# Mutating a minibinder against the bacterial ribonuclease P protein

The binder covered a surface of the bacterial ribonuclease P protein component made of β-strands and the helices and loops beside them. Hydrophobic side chains and serines lay there among lysines and arginines.

Target sequence: MKSIYRLKKNYQYNYVYKHSQSVADNYFVLLYTKSNVKQTKFGFSVSKKFGHAVQRNRIRRQMKAAVSGLIDEVKCGYNAIFIPRKSEPYDYATIVDSFRKLLARAEMLQ

The starting design, a three-helix minibinder of 72 residues: QQPAENLTPDEHADLILPLHDYFEERGLADESAAGESQAAYARRVLEIALSEPDPDPEVIEAARRMLRQFEQ

Backbone model:
């Protein structure tokens, strides 16, 4: 995923956590808030309870790939964070479907 | 008692997820209201959880930590 689409710093994450609204389904929580910067950026937070390092690194890679595949459908002007809820392995198609539906509910799709 | 913590992004997930799990377990709408910050969401969870006949102390503590983190 290109770095221009990434939240990178703790202060960027902290802003979203403090000011965001949320939508959720069985698989993810999406936190989102409007940003002063036009370029929409995404962060990823994975709880330690999700699993061991291998499982956490796998879901991070899958989430990044899912956002990269959807980025052209997303409105500009947001900061958002995806948080996985389940500790079981995710099917990639399930991740993409959940992300698209949550982004639609957040009114973040073009 | 505890002051706001300097949490990593992954540690913030530990605060958020119990609140969402609480609503899911009860079949409640698992999303924030329009214009509702995460602190306001956590306060709403706390109020509901404290009204239960047998309040869950883990949910209450998670909501209170969230409030300490972001209510300022």
């Amino acid at each position: 995923m290109k770095s221009i689409y990434r939240l990178k710093k703790n202060y960027q994450y902290n802003y979203v956590y403090k000011h965001s609204q949320s939508v959720a389904d069985n698989y993810f929580v999406l936190l989102y808030t409007k940003s002063n910067v036009k370029q929409t950026k995404f962060g990823f937070s994975v709880s330690k309870k999700f699993g061991h390092a291998v499982q956490r690194n796998r879901i991070r890679r899958q989430m990044k790939a899912a956002v990269s595949g959807l980025i052209d459908e997303v409105k500009c002007g947001y900061n958002a964070i995806f948080i996985p809820r389940k500790s079981e392995p995710y099917d990639y198609a399930t991740i993409v479907d959940s992300f698209r539906k949550l982004l639609a509910r957040a009114e973040m799709l073009q | 008692q505890q002051p706001a913590e300097n949490l990593t992004p992954d540690e913030h997930a530990d605060l958020i997820l119990p609140l969402h799990d609480y609503f899911e377990e009860r079949g409640l709408a698992d999303e924030s209201a329009a214009g509702e910050s995460q602190a306001a969401y956590a306060r709403r969870v706390l109020e509901i959880a404290l009204s239960e006949p047998d309040p869950d102390p883990e949910v209450i503590e998670a909501a209170r930590r969230m409030l300490r983190q972001f209510e300022q």

All structures and binding outcomes here came from computation, not from experiment. Each variant was built on and compared with the baseline, the best design up to that point. Mutations always refer to the binder.

## 1. Ala13→Leu

Ala13, in the first helix, rested against the target's Ser45 and Ser47. With leucine, the design was predicted to bind much worse. No reliable bound arrangement emerged, so crowding by the larger side chain was only a plausible guess.

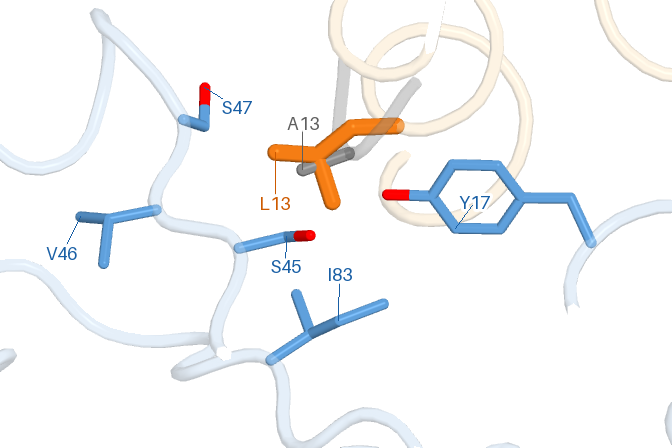
Ala13→Leu near target Ser45, Val46 and Ser47, with the old side chain gray, the new one orange and target residues blue. Dashes in these pictures mark polar contacts in a single prediction; some don't hold up in repeat predictions, and the text doesn't count them.

## 2. Asp10→Glu, Ala13→Leu and Gln69→Tyr

Asp10, also in the first helix, touched target Val46, hydrogen-bonded to its backbone and formed a salt bridge with target Arg60. Ala13 met the same loop, while Gln69, in the third helix, had no lasting contact. Together the mutations were expected to hurt greatly. The binder again could not be placed reliably, an effect Leu13 had already produced alone.

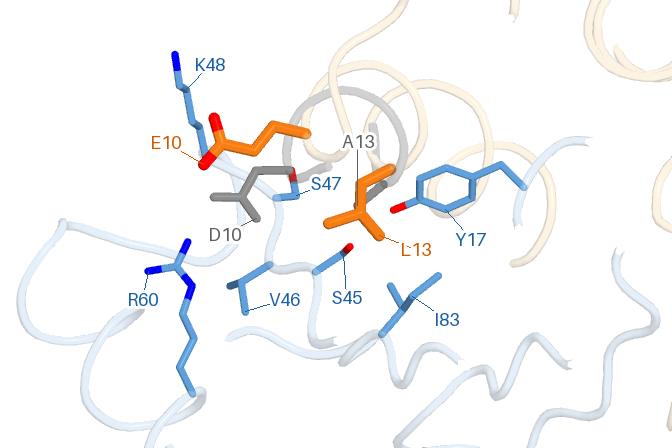
Ala13→Leu and Asp10→Glu beside target Ser45, Val46, Ser47 and Arg60.

## 3. Gln38→Thr

From the second helix, Gln38 contacted target Tyr17 and hydrogen-bonded to the backbone of target Ser20. Predicted binding was essentially unchanged, and the baseline stayed. Threonine kept the backbone bonds and exchanged the Tyr17 contact for another bond to Ser20, perhaps an even trade.

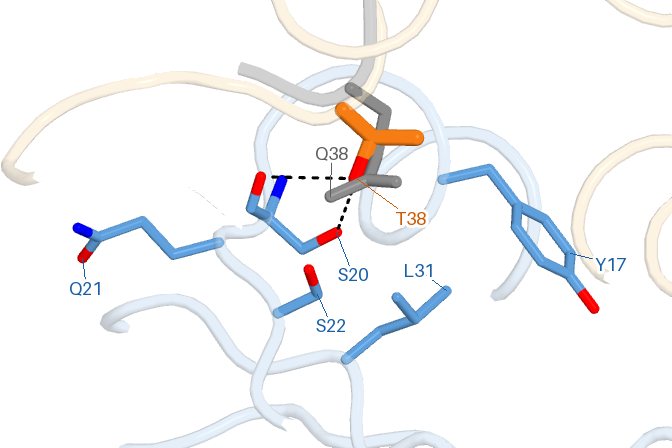
Gln38→Thr with target Tyr17, Ser20 and Ser22.

## 4. Ala33→Gly, Glu36→Met and Tyr41→Lys

In a binder loop, Ala33 grazed target Gln21, and Glu36 grazed target Ser20 and Gln21. Tyr41, in the second helix, had no persistent contact. The variant was predicted to bind about as well and was not kept. Gly33 and Met36 stayed peripheral, while Lys41 hydrogen-bonded to target Ser22, possibly offsetting salt bridges lost to target Arg85 and Arg105.

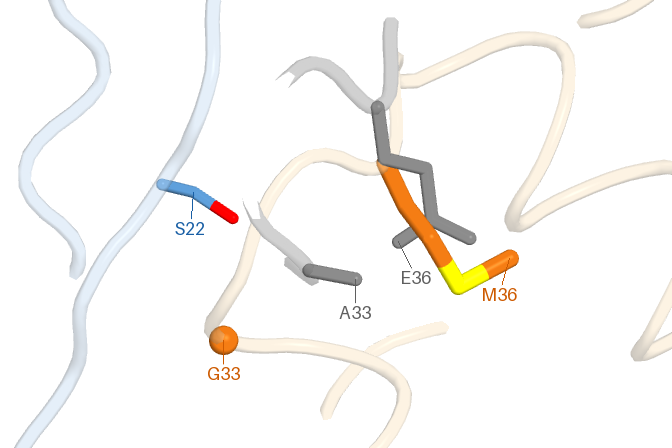
Glu36→Met and Ala33→Gly near target Ser22.

## 5. Phe70→Tyr

Phe70, in the third helix, lay against target Tyr17 and Lys18. Tyrosine was predicted to stabilize the complex and entered the baseline. Its ring kept both partners. Elsewhere, binder Asp14 settled against target Ser47 and binder Gly35 bonded to target Gln21, while a salt bridge to target Lys49 disappeared. The added hydroxyl had no evident partner, so the local contacts did not explain the gain.

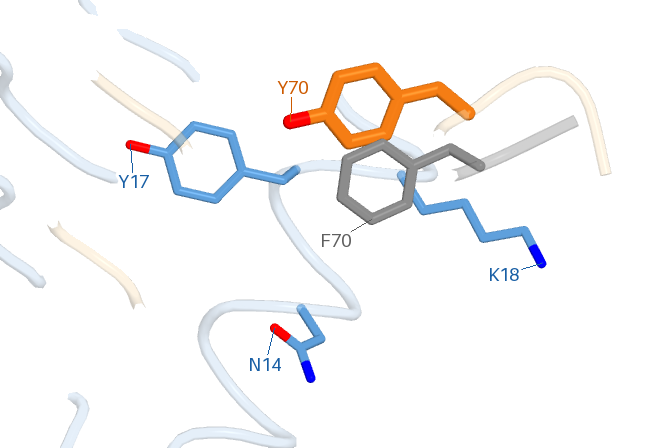
Phe70→Tyr beside target Asn14, Tyr17 and Lys18.

## 6. His12→Glu

His12, in the first helix, hydrogen-bonded to target Asn14 and leaned on target Tyr17. The glutamate variant was a better predicted binder and became the baseline. Glu12 touched both residues, and the backbones of binder Pro9 and Ala13 gained hydrogen bonds to Tyr17. Those bonds, or a negative charge near a basic surface, may have contributed.

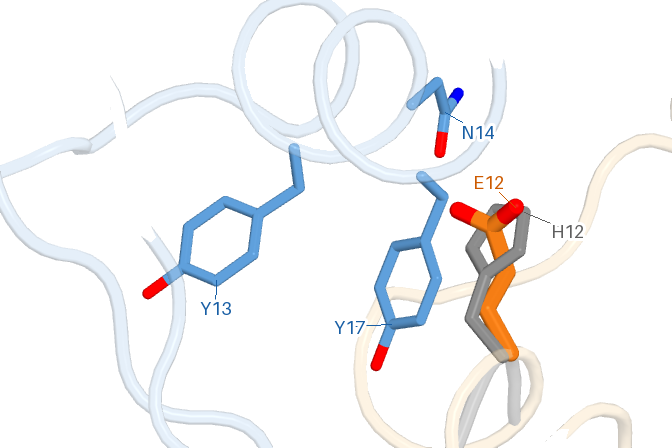
His12→Glu with target Tyr13, Asn14 and Tyr17.

## 7. His20→Phe

Farther along the first helix, His20 contacted target Val29 and bonded through its backbone to target Arg85. This mutation was expected to hurt and was dropped. Phenylalanine reached target Ser22, Ala24 and Val29, but the Arg85 bond vanished, as did a backbone bond between binder Asp30 and target Ala24. The larger, nonpolar ring may have displaced the neighboring binder loop.

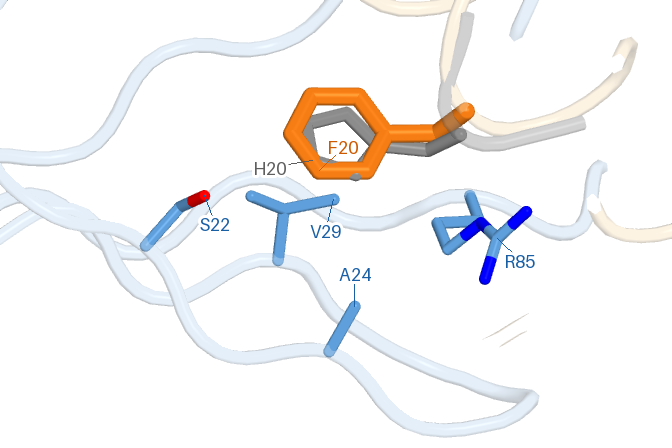
His20→Phe among target Ser22, Ala24, Val29 and Arg85.

## 8. Asp10→Glu

Asp10 still held the target's Val46 backbone and Arg60. Lengthening it was predicted to destabilize the complex severely, so aspartate stayed. Glu10 gave up both partners and merely touched target Lys48, and the recently gained backbone bonds to target Tyr17 were lost. The extra methylene probably carried the carboxylate out of position, with too little in return.

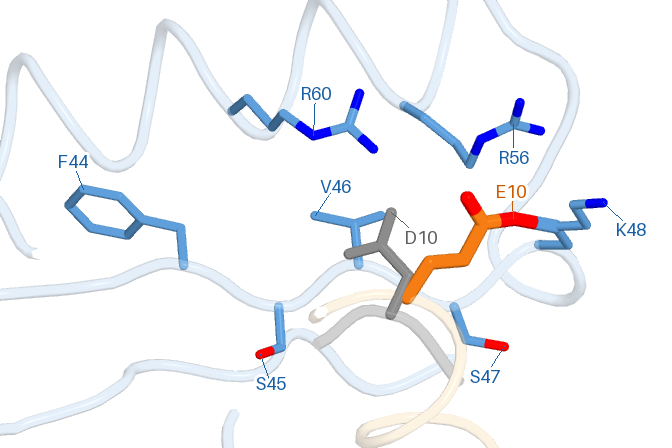
Asp10→Glu near target Val46, Lys48 and Arg60.

## 9. Glu12→Gln, Leu17→Phe and Tyr70→Trp

Glu12 touched target Asn14 and Tyr17, Leu17 in the first helix met target Ile83, and Tyr70 lay on target Tyr17 and Lys18. The combination was a far poorer predicted binder and was discarded. Gln12 hydrogen-bonded to Asn14, Phe17 added target Arg85, and Trp70 retained the old partners. However, binder Ile16 left target Tyr17, Leu31 and Ile83 for Val29. Bulkier rings may have disturbed the hydrophobic fit, though no single mutation could be blamed.

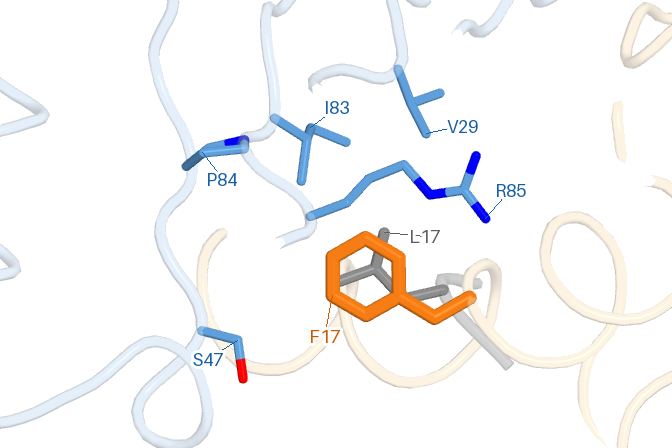
Leu17→Phe with target Val29, Ile83 and Arg85.

## 10. Glu12→Gly, Glu47→Ala and Tyr70→Phe

Glu12 and Tyr70 both met the target helix bearing Tyr17, whereas Glu47, in the second helix, made no steady contact. This variant was predicted to bind better, and all three mutations were carried forward. Gly12 only brushed Tyr17, Ala47 stayed uninvolved, and Phe70 reached target Asn14 as well as Tyr17 and Lys18. Binder Asn6 and Leu7 also engaged Asn14. Removing a side chain may have let them approach, but this variant alone could not assign credit.

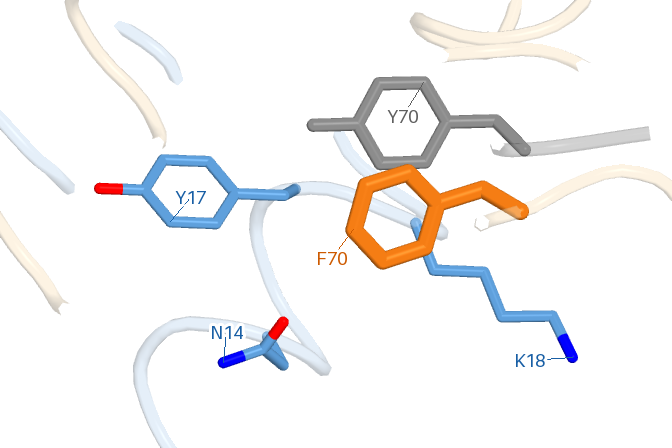
Tyr70→Phe beside target Asn14, Tyr17 and Lys18.

## 11. Ser32→Asn

The loop residue Ser32 touched target Gln21 and hydrogen-bonded to target Ser22 through both backbone and side chain. Asparagine was predicted to destabilize the complex and was not adopted. It kept no stable contact, and binder Gln38 lost target Ser22 and Leu31. A small hydroxyl side chain probably let the loop lie close to the strand.

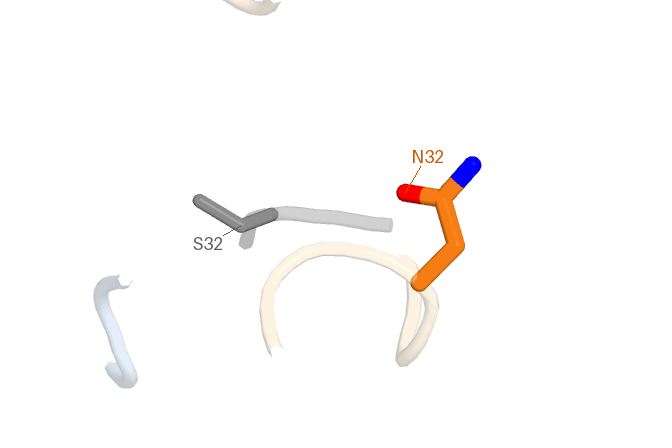
Ser32→Asn, with the old binder overlaid on the new pose and no target residue near enough to draw.

## 12. His20→Phe

In the current baseline, His20 contacted target Ser22 and Val29 and hydrogen-bonded to that serine. Here phenylalanine was expected to hurt greatly, and histidine remained. The ring again met target Ser22, Ala24 and Val29 but could not supply the hydrogen bond, and binder Ser32 lost its backbone pairing with Ser22. Both attempts suggested that histidine suited the adjacent loop better.

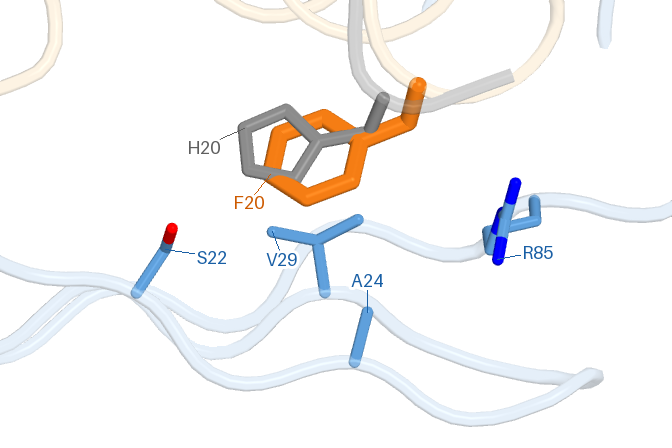
His20→Phe with target Ser22, Ala24 and Val29.

## 13. Gly12→Glu

Gly12 made only glancing contact with target Tyr17. Restoring glutamate gave a much poorer predicted binder, so glycine stayed. Glu12 pressed against Tyr17, but binder Asn6 and Leu7 let go of target Asn14. Glutamate had been preferred to histidine in an earlier baseline, yet here it apparently obstructed the binder's N-terminal loop.

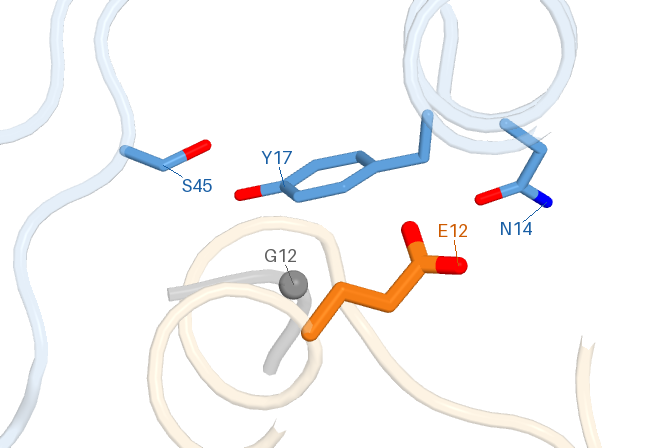
Gly12→Glu near target Asn14, Tyr17 and Ser45.

## 14. Tyr41→Lys

Tyr41 had no lasting partner on the target. With lysine, the design was predicted to bind worse and was set aside. Lys41 only skimmed target Ser22, and the salt bridges from binder Asp30 and Glu31 to target Arg85 and Arg105 disappeared, as in variant 4. Lysine may have unsettled that acidic loop, this time without a compensating hydrogen bond.

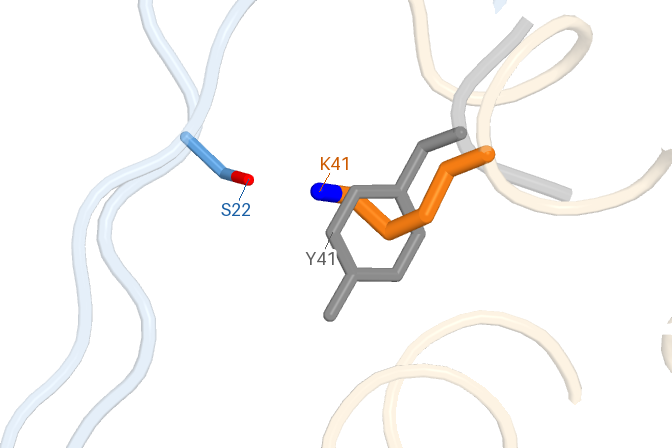
Tyr41→Lys near target Ser22.

## 15. Phe70→Leu

Phe70 spanned target Asn14, Tyr17 and Lys18. Leucine was predicted to destabilize the complex strongly, leaving the baseline unchanged. It reached only Tyr17, suggesting that a broad aromatic ring was needed to cover this stretch of helix.

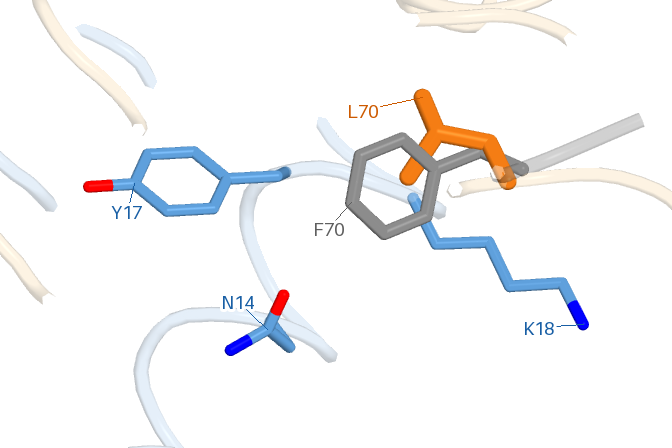
Phe70→Leu beside target Asn14, Tyr17 and Lys18.

## 16. Asp10→Glu

Asp10 engaged target Val46 and Arg60 as before. This time glutamate was expected neither to help nor to hurt, and it was not retained. It again lost both partners, but formed a salt bridge with target Lys48, while binder Asn6 and Leu7 gained contacts with target Tyr11 and Tyr17. These may have supplied the compensation missing in variant 8.

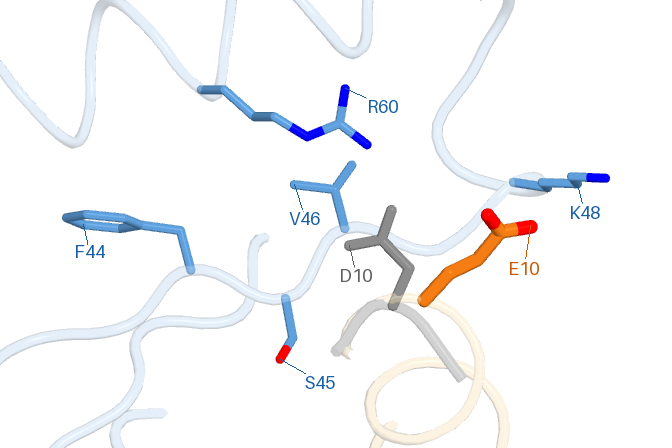
Asp10→Glu with target Val46, Lys48 and Arg60.

## 17. Ala13→Leu

Ala13 sat against target Ser45, Val46 and Ser47. The leucine variant was predicted to bind far worse and was rejected. Leu13 added target Ile83, but binder Pro9 lost its bond to Ser45 and binder Asp10 lost Val46. The larger side chain probably wedged the helix away from this loop.

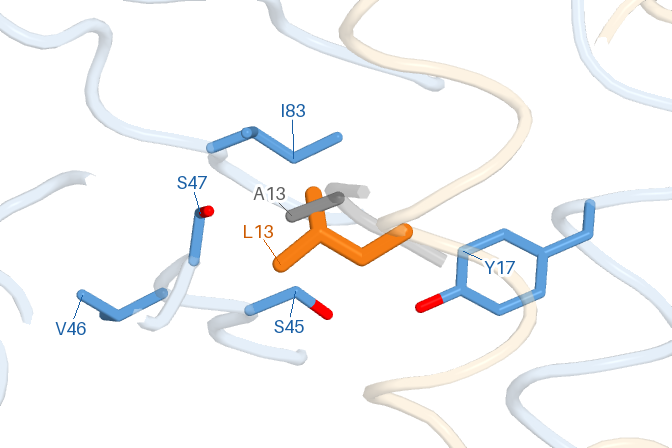
Ala13→Leu among target Ser45, Val46, Ser47 and Ile83.

## What the predictions favored

The best design was variant 10, a far better predicted binder than the start, from which it differed only by His12→Gly and Glu47→Ala.

Final sequence: QQPAENLTPDEGADLILPLHDYFEERGLADESAAGESQAAYARRVLAIALSEPDPDPEVIEAARRMLRQFEQ

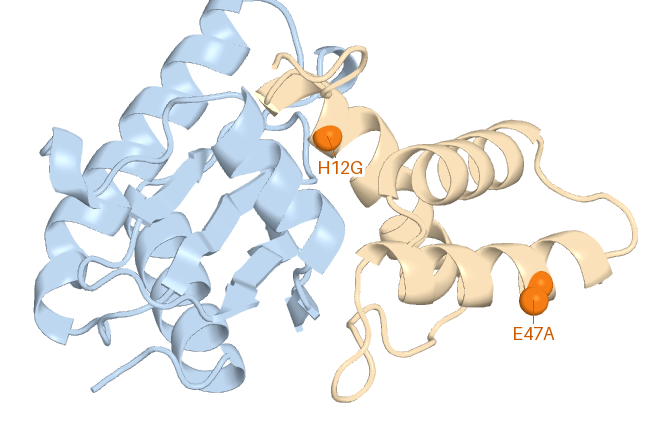
The final complex, with the target pale blue, the binder pale orange and side chains that differ from the start as orange spheres.

The first helix carried much of the modelled interface. The predictions favored small residues where it approached the target, glycine at position 12 and alanine at 13. Aspartate at 10 was the dependable partner for target Val46 and Arg60, with glutamate tolerated in only one setting. The binder's aliphatic Ile16 and Leu17 covered target Ile83, and its polar His20 suited target Ser22.

Beyond that helix, the predictions favored serine at binder position 32 against the target strand and an aromatic ring at 70 over target Tyr17. The binder's acidic Asp21, Asp30, Glu31 and Glu58 paired with the target's Arg85, Arg105 and Lys49. The changes to avoid were added bulk at binder positions 12, 13 and 32, phenylalanine at 20, lysine alone at 41 and leucine at 70. Several of these gained a local contact while costing their neighbors hydrogen bonds or salt bridges.